# Side-chain changes in a nanobody against an archaeal ArsR-type protein

The target is an HTH arsR-type domain-containing protein from Archaea, or possibly one domain of it.

Target sequence: MNGQVEDVNTKRAYMYDVEAVKVFSLMYNLFGPSIEMKVIRALCVKGSCSLRGLAKSVDIHHTNLAKYIARMSELGIIEWEQVGRTKVIRISSEYAFLKRLFTR

Starting nanobody, numbered sequentially along the chain: QVQLVESGGGLVQAGGSLRLSCAASRRTDGINAMAWFRQAPGKEREFVAKILLIVGYATYGDSVKGRFTISRDNAEYLVYLQMDSLKPEDTAVYYCAATLPGRDSASPGGAAYWGQGTQVTVSS

Computed backbone of the complex, before any changes:
């Protein structure tokens, strides 16, 4: 069974936006059911997120999440900037259309 | 500085095909997209196609949609542009470009690296 990423809203988004579904599926093929995919989904839903907030969303310690953020940033999937003491993370503009899967 | 090297240009009859290649002169960390642009004499540089390197997702300019295909070699920052059903209007110098994260890969202003260009001439 494949319930990890499926809910009614996710299936409806897939039916409405073929290009975003294709890219999300390609990312899933690359990363599998992984922290990276949880990060991508969380940022698509929330827009931007602090490192600690994102760590709570994907259920790992923020120091471990930082390794994923560094790699995903190098791959160009996400971007971050330091705002005071807070690292603010968002999905890269090249992939921002993926948000359509989660916001209609 | 990284250089992009295009190859595969030439003269072809209308209705024909060409395949362009673009290779980086050395490995570069951080490139997230590669694209083709073209420029005909007296015109501005026009977006042709781009590919997001990590996922292999391609998008196209309206004038080439359905006729051109961009693809990549997964291991080697190497991209191809397969050009089918060529028209005289496709005559131009074709440029490869590479984009760093945070830039618009479909805009010439977003490119961090440019190739020298390869001439494509389509005769009627």

Every structure and binding effect described here is inferred by computation, and none has been measured.

## 1. Y57R

Y57R on the target: probable impairment, and a large one, by prediction. In the starting template, Tyr57 of the binder's CDR2 hydrogen-bonds to the target's Glu19 and lies against both Glu19 and Val23. With arginine, the candidate cannot be placed reliably. A positive charge might seem a good partner for Glu19, but a flexible chain probably makes a poor substitute for the flat ring.

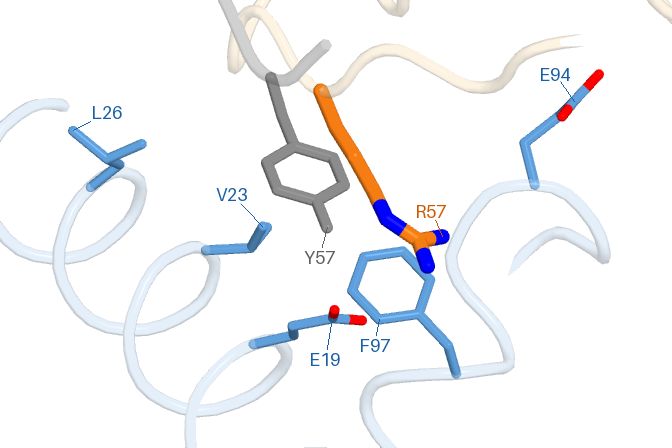
Y57R near target Glu19, Val23 and Leu26, with the old side chain gray, the new one orange and target residues blue. Here and below, any dashes link polar atoms that lie close in one sampled model; only those that persist from model to model count as bonds in the text.

## 2. N32S

Binding-wise, the N32S variant is predicted to be essentially unchanged. Asn32, in CDR1, only grazes the target's Leu75, Gly76 and Glu94. The shorter serine still brushes the first two, and losing so faint a contact with Glu94 apparently costs little. The template keeps asparagine.

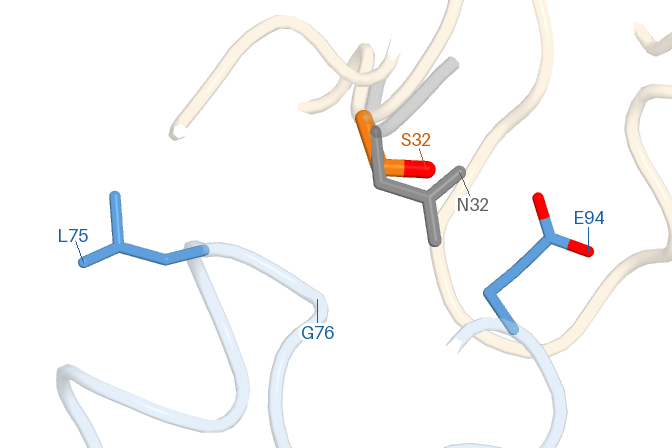
N32S beside target Leu75, Gly76 and Glu94.

## 3. N32A

In the event of N32A, predicted affinity stays about where it is. Like serine, alanine lightly touches target Leu75 and Gly76 and falls short of Glu94. Its side chain cannot hydrogen-bond, which suggests that this template does not depend on a polar group here. The change is not kept.

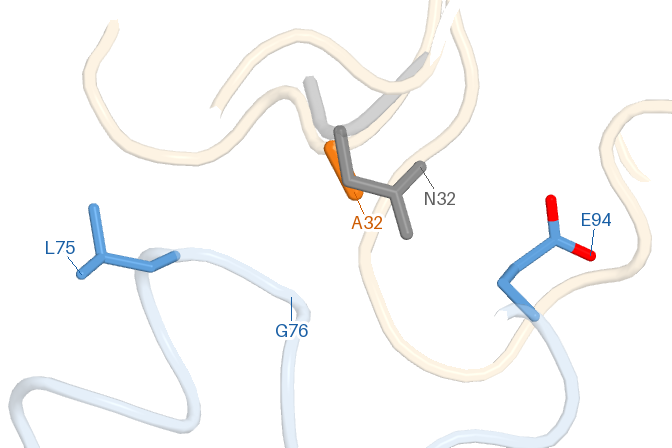
N32A with target Leu75, Gly76 and Glu94.

## 4. I54D

The binder with I54D is predicted to underperform the template by a wide margin. Ile54, in CDR2, rests against the target's Leu30 and Leu75, and the aspartate candidate finds no dependable binding position. The likely reason is that a carboxylate between two leucines must give up water without gaining a polar partner.

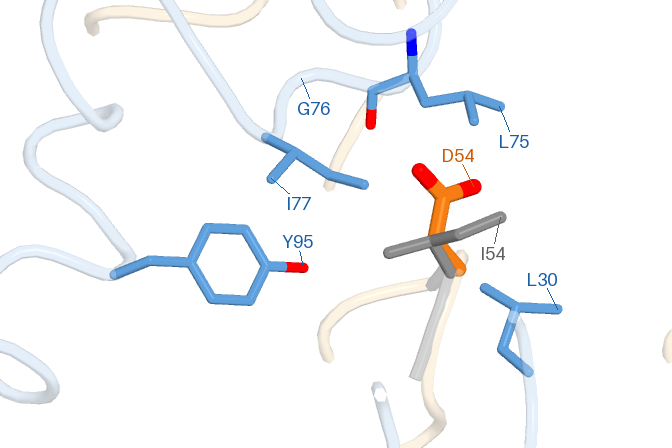
I54D laid onto the template's pose, near target Leu30, Leu75 and Ile77.

## 5. K50Y

K50Y seems, in the calculation, to diminish affinity sharply. Lys50 of CDR2 forms a salt bridge with the target's Glu94, and with tyrosine no trustworthy complex emerges. Either the missing charge or the bulk of the ring could be responsible, and this candidate cannot separate the two.

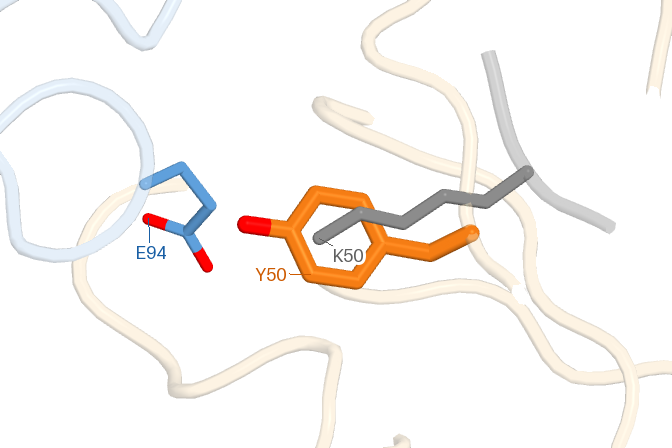
K50Y opposite target Glu94.

## 6. L52F

In this model, L52F appears to leave the binder much worse at binding the target. Leu52, also in CDR2, nestles against target Glu94 and Tyr95. Phenylalanine is hydrophobic too, yet the candidate's placement becomes uncertain. The space may suit a branched side chain and be the wrong shape for a larger, rigid ring.

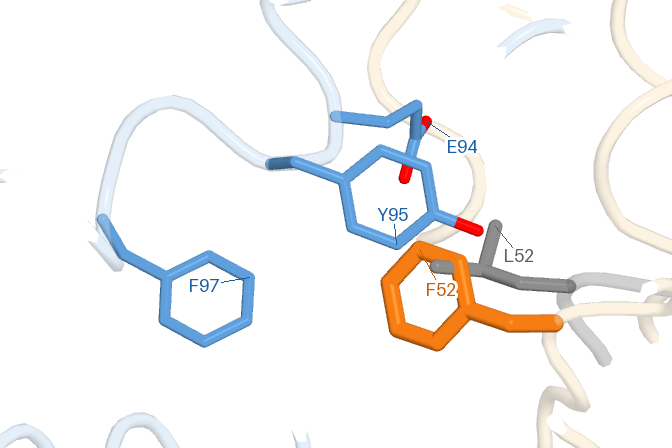
L52F next to target Glu94, Tyr95 and Phe97.

## 7. S105I

S105I on the target: probably a wash, according to the prediction. Ser105, in CDR3, hydrogen-bonds to target Glu94 through both its backbone and its side chain, while isoleucine keeps only the backbone bond.

Elsewhere, the binder's Asn32 gains hydrogen bonds to the target's Gly76 backbone and Ser92, and settles against Glu94. Binder Tyr57 loses its hydrogen bond to Glu19, and binder Pro101 leaves Gly76. These gains and losses may cancel, and the template stays as it is.

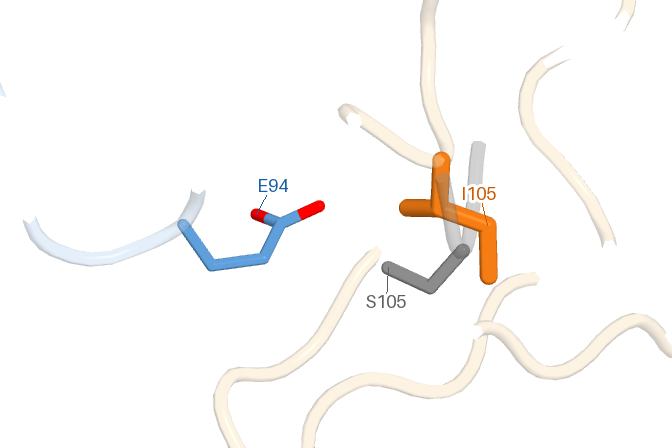
S105I beside target Glu94.

## 8. N32D

Binding-wise, the N32D variant is predicted to be severely impaired. The light contacts of Asn32 with target Leu75, Gly76 and Glu94 give way to a complex that cannot be modelled with confidence. Aspartate is nearly the size of asparagine, and both serine and alanine are tolerated, so the likely culprit is a negative charge near Glu94. A residue that contributes little can still be replaced by one that does harm.

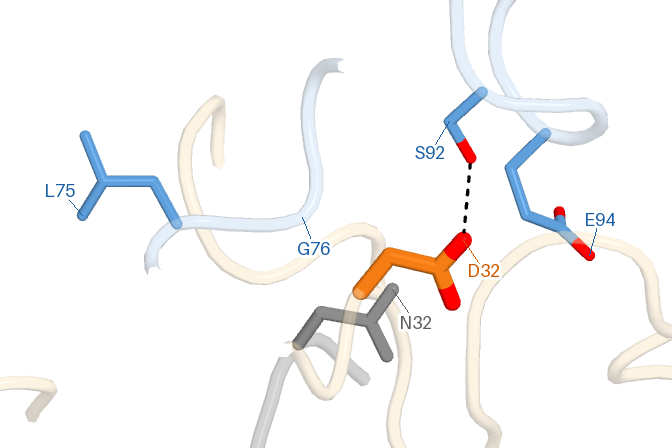
N32D among target Leu75, Gly76, Ser92 and Glu94.

## 9. I54L

In the event of I54L, affinity for the target is expected to increase. Leucine keeps isoleucine's contacts with target Leu30 and Leu75 and also reaches Ile77. The two side chains are the same size, but leucine branches one carbon farther from the backbone, which plausibly fits this hydrophobic patch better. This candidate becomes the template.

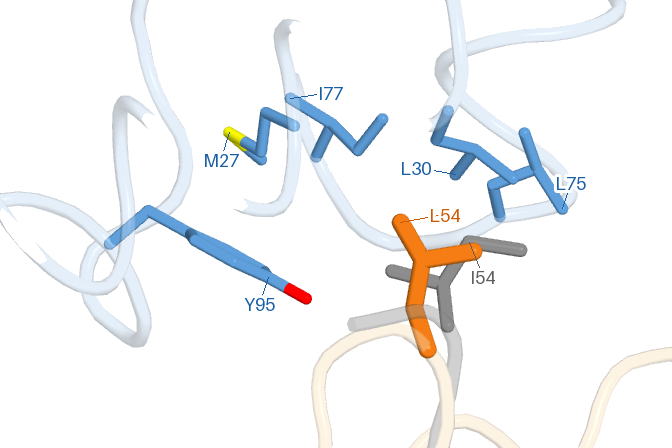
I54L among target Met27, Leu30, Leu75 and Ile77.

## 10. V55A

The binder with V55A falls far behind the template in predicted binding. In the current template, Val55 of CDR2 sits against Val23 and Leu26 on a target helix. With alanine, no convincing pose is found. Removing two methyl groups probably leaves that nonpolar surface poorly covered.

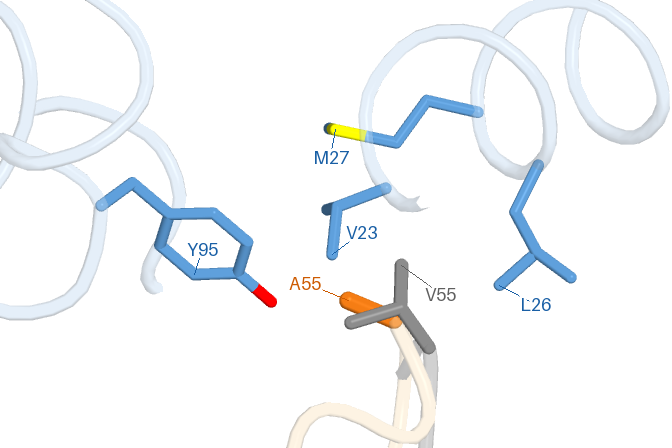
V55A facing target Val23, Leu26 and Met27.

## 11. Y57F

Y57F seems to leave predicted affinity intact. Binder Tyr57 now lies against target Glu19, Val23 and Phe97. Phenylalanine keeps the first two and trades Phe97 for Lys22. Since it lacks only tyrosine's hydroxyl, the ring is probably the part that matters. The template retains tyrosine.

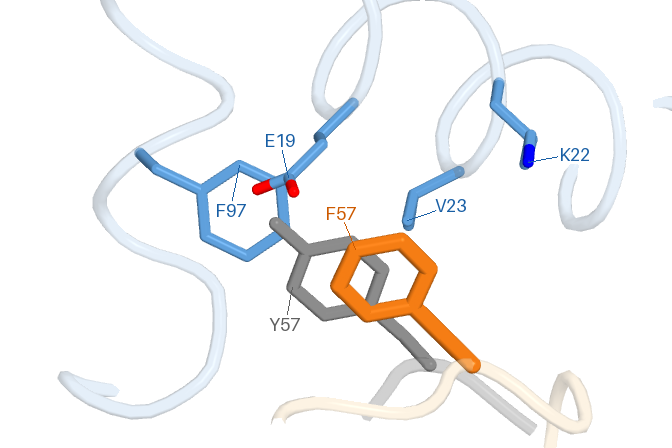
Y57F with target Glu19, Lys22, Val23 and Phe97.

## 12. K50S

In this model, K50S appears to leave the binder far worse at binding the target. Serine cannot reproduce the salt bridge from Lys50 to target Glu94, and the candidate has no reliable pose. Serine is small, so bulk alone cannot account for the poor results at this position.

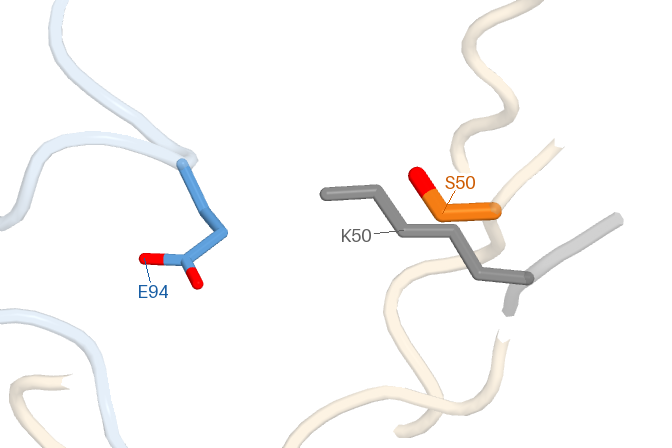
K50S across from target Glu94.

## 13. K50N

K50N on the target: a probable major impairment in the model. Asparagine offers hydrogen-bond donors but is neutral and shorter than lysine, and again the complex is left uncertain. Tyrosine, serine and asparagine all remove the salt bridge with target Glu94, which points to lysine's charge and reach as the important features.

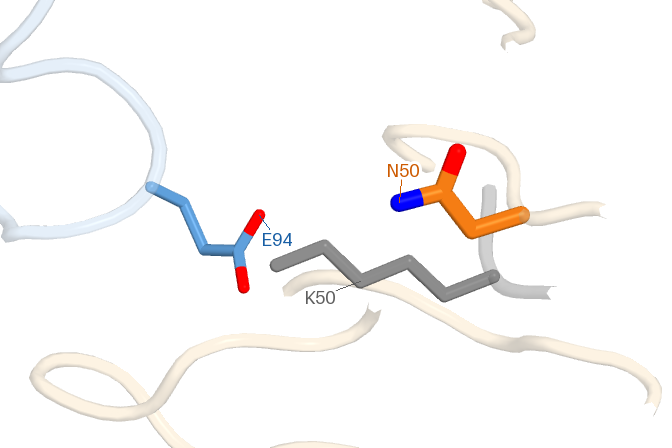
K50N and target Glu94.

## 14. G102M

Binding-wise, the G102M variant is predicted to be improved. Gly102, in CDR3, makes only glancing contact with target Glu79 in the template. Methionine lies against Glu79, hydrogen-bonds to it through the backbone, and forms a backbone-to-backbone hydrogen bond with Trp80 in the same target strand.

The pose also shifts. Binder Gly30 gains a backbone-to-backbone bond with target Glu74, and binder Asn32 bonds to the Gly76 backbone and Ser92. The binder's Asp104 moves away from the like charge of Glu94, while its Leu52 and Tyr57 lose contact with Glu94 and Phe97, respectively. The benefit may come from this whole rearrangement as much as from the new side chain. The candidate becomes the template.

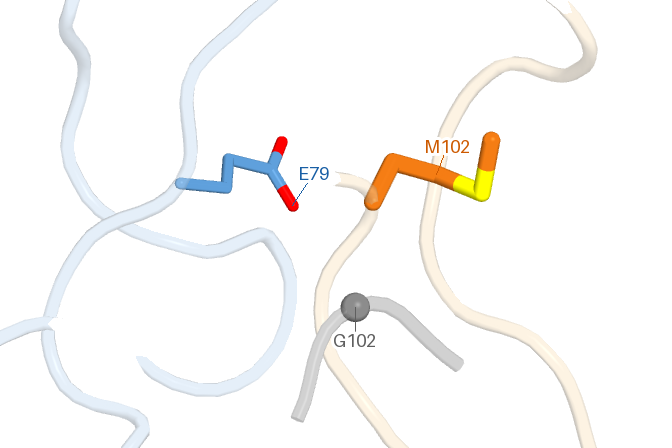
G102M beside target Glu79.

## 15. P101G

In the event of P101G, affinity is predicted to decrease. Pro101, in CDR3, presses against target Gly76, Glu79 and Ser92, whereas glycine only skims Ser92, Ser93 and Glu94. Binder Met102 and Arg103 lose their hold on target Trp80, and binder Asp104 comes near Glu94 again. New backbone hydrogen bonds, from Met102 to target Ser93 and from Ser105 to target Glu94, apparently do not compensate. Proline's rigid ring probably helps hold the loop along the target strand, and it stays in the template.

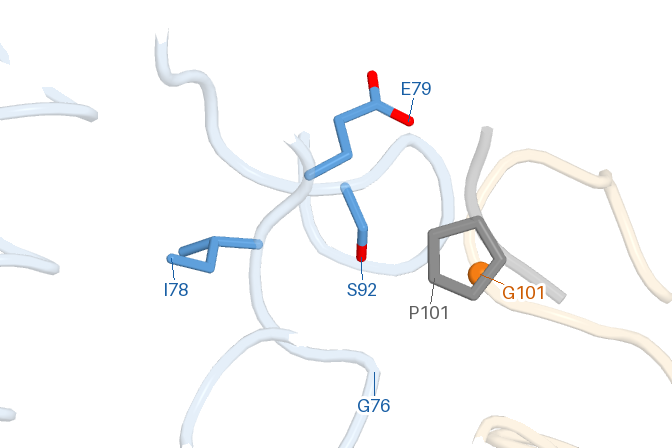
P101G near target Gly76, Ile78, Glu79 and Ser92.

## 16. Y57R

The binder with Y57R, now made on a template carrying I54L+G102M, is predicted to underperform that template badly. Tyrosine covers target Glu19, Lys22, Val23 and Leu26. Arginine forms a salt bridge with Glu19 and touches Phe97, but abandons the other three.

The pose shifts, bringing binder Leu52 against Glu94 and binder Val55 against Val23 and Tyr95, while the CDR1 hydrogen bonds to target Glu74, Gly76 and Ser92 disappear. A new salt bridge apparently cannot make up for the ring and the pose it supports.

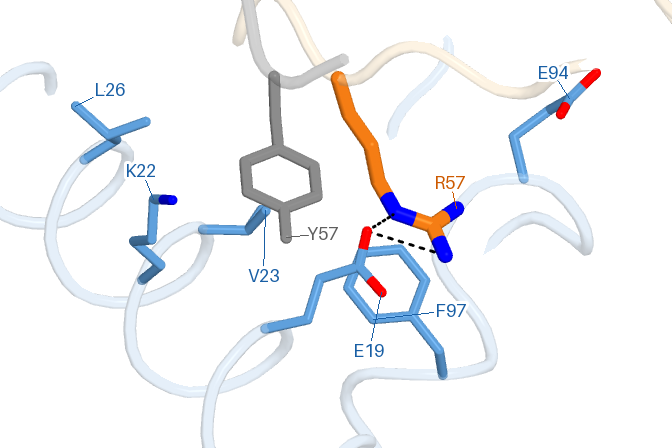
Y57R with target Glu19, Lys22, Val23, Leu26 and Phe97.

## 17. T99S

T99S seems to enhance affinity in the calculation. Thr99, in CDR3, makes only marginal contact with target Glu94, whereas serine fits snugly against it. Dropping a methyl group while keeping the hydroxyl may allow a closer approach, though the contacts offer little further explanation. This candidate becomes the template.

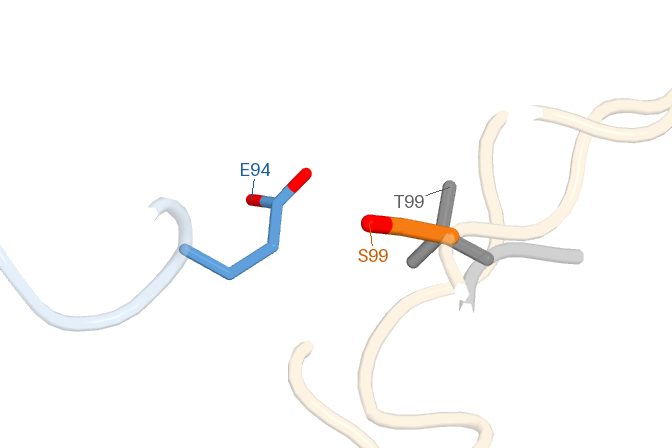
T99S next to target Glu94.

## 18. L54F

In this model, L54F appears to leave the binder no better or worse at binding the target. Leucine and phenylalanine both contact target Leu30, Phe31, Leu75 and Ile77. The patch seems able to accept a ring, but the extra bulk finds no new partner. Leucine stays.

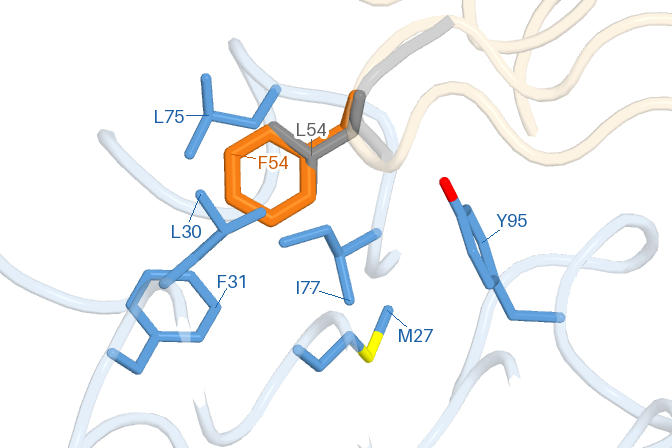
L54F among target Leu30, Phe31, Leu75 and Ile77.

## The resulting design

The best design is candidate 17, which carries I54L+T99S+G102M. It is predicted to bind far better than the starting nanobody, although its modelled interface is only moderately certain.

Final sequence: QVQLVESGGGLVQAGGSLRLSCAASRRTDGINAMAWFRQAPGKEREFVAKILLLVGYATYGDSVKGRFTISRDNAEYLVYLQMDSLKPEDTAVYYCAASLPMRDSASPGGAAYWGQGTQVTVSS

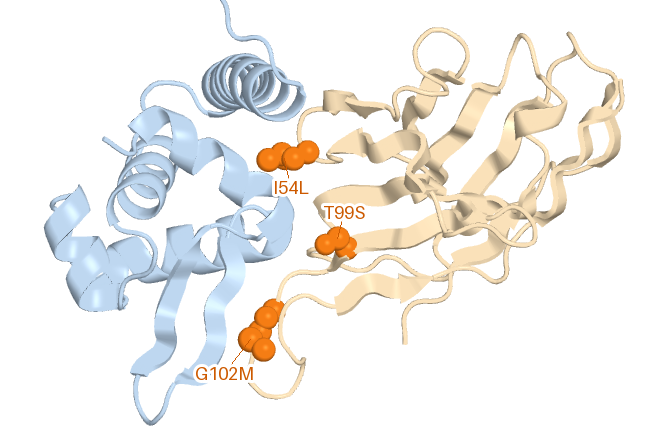
The whole final complex, with the target pale blue, the binder pale orange and the side chains that differ from the start as orange spheres.

## What this target wants from a binder

The predictions favor a well-fitted, largely hydrophobic CDR2. Binder Leu52 meets target Val23, Tyr95 and Phe97, and binder Val55 meets Leu26 and Met27. At binder position 54, leucine or phenylalanine suits the patch of Leu30, Phe31, Leu75 and Ile77. Position 57 does well with an aromatic ring along the helix from Glu19 to Leu26, with or without a hydroxyl.

Around target Glu94, they favor the positive charge of binder Lys50, a small serine at 99 and a neutral residue at 32. In CDR3, they favor Pro101 followed by Met102, with the loop hydrogen-bonded to the target strand at Trp80.

The changes to avoid, on these predictions, are a neutral replacement for Lys50, aspartate at 32 or 54, phenylalanine at 52, alanine at 55, arginine at 57 and glycine at 101.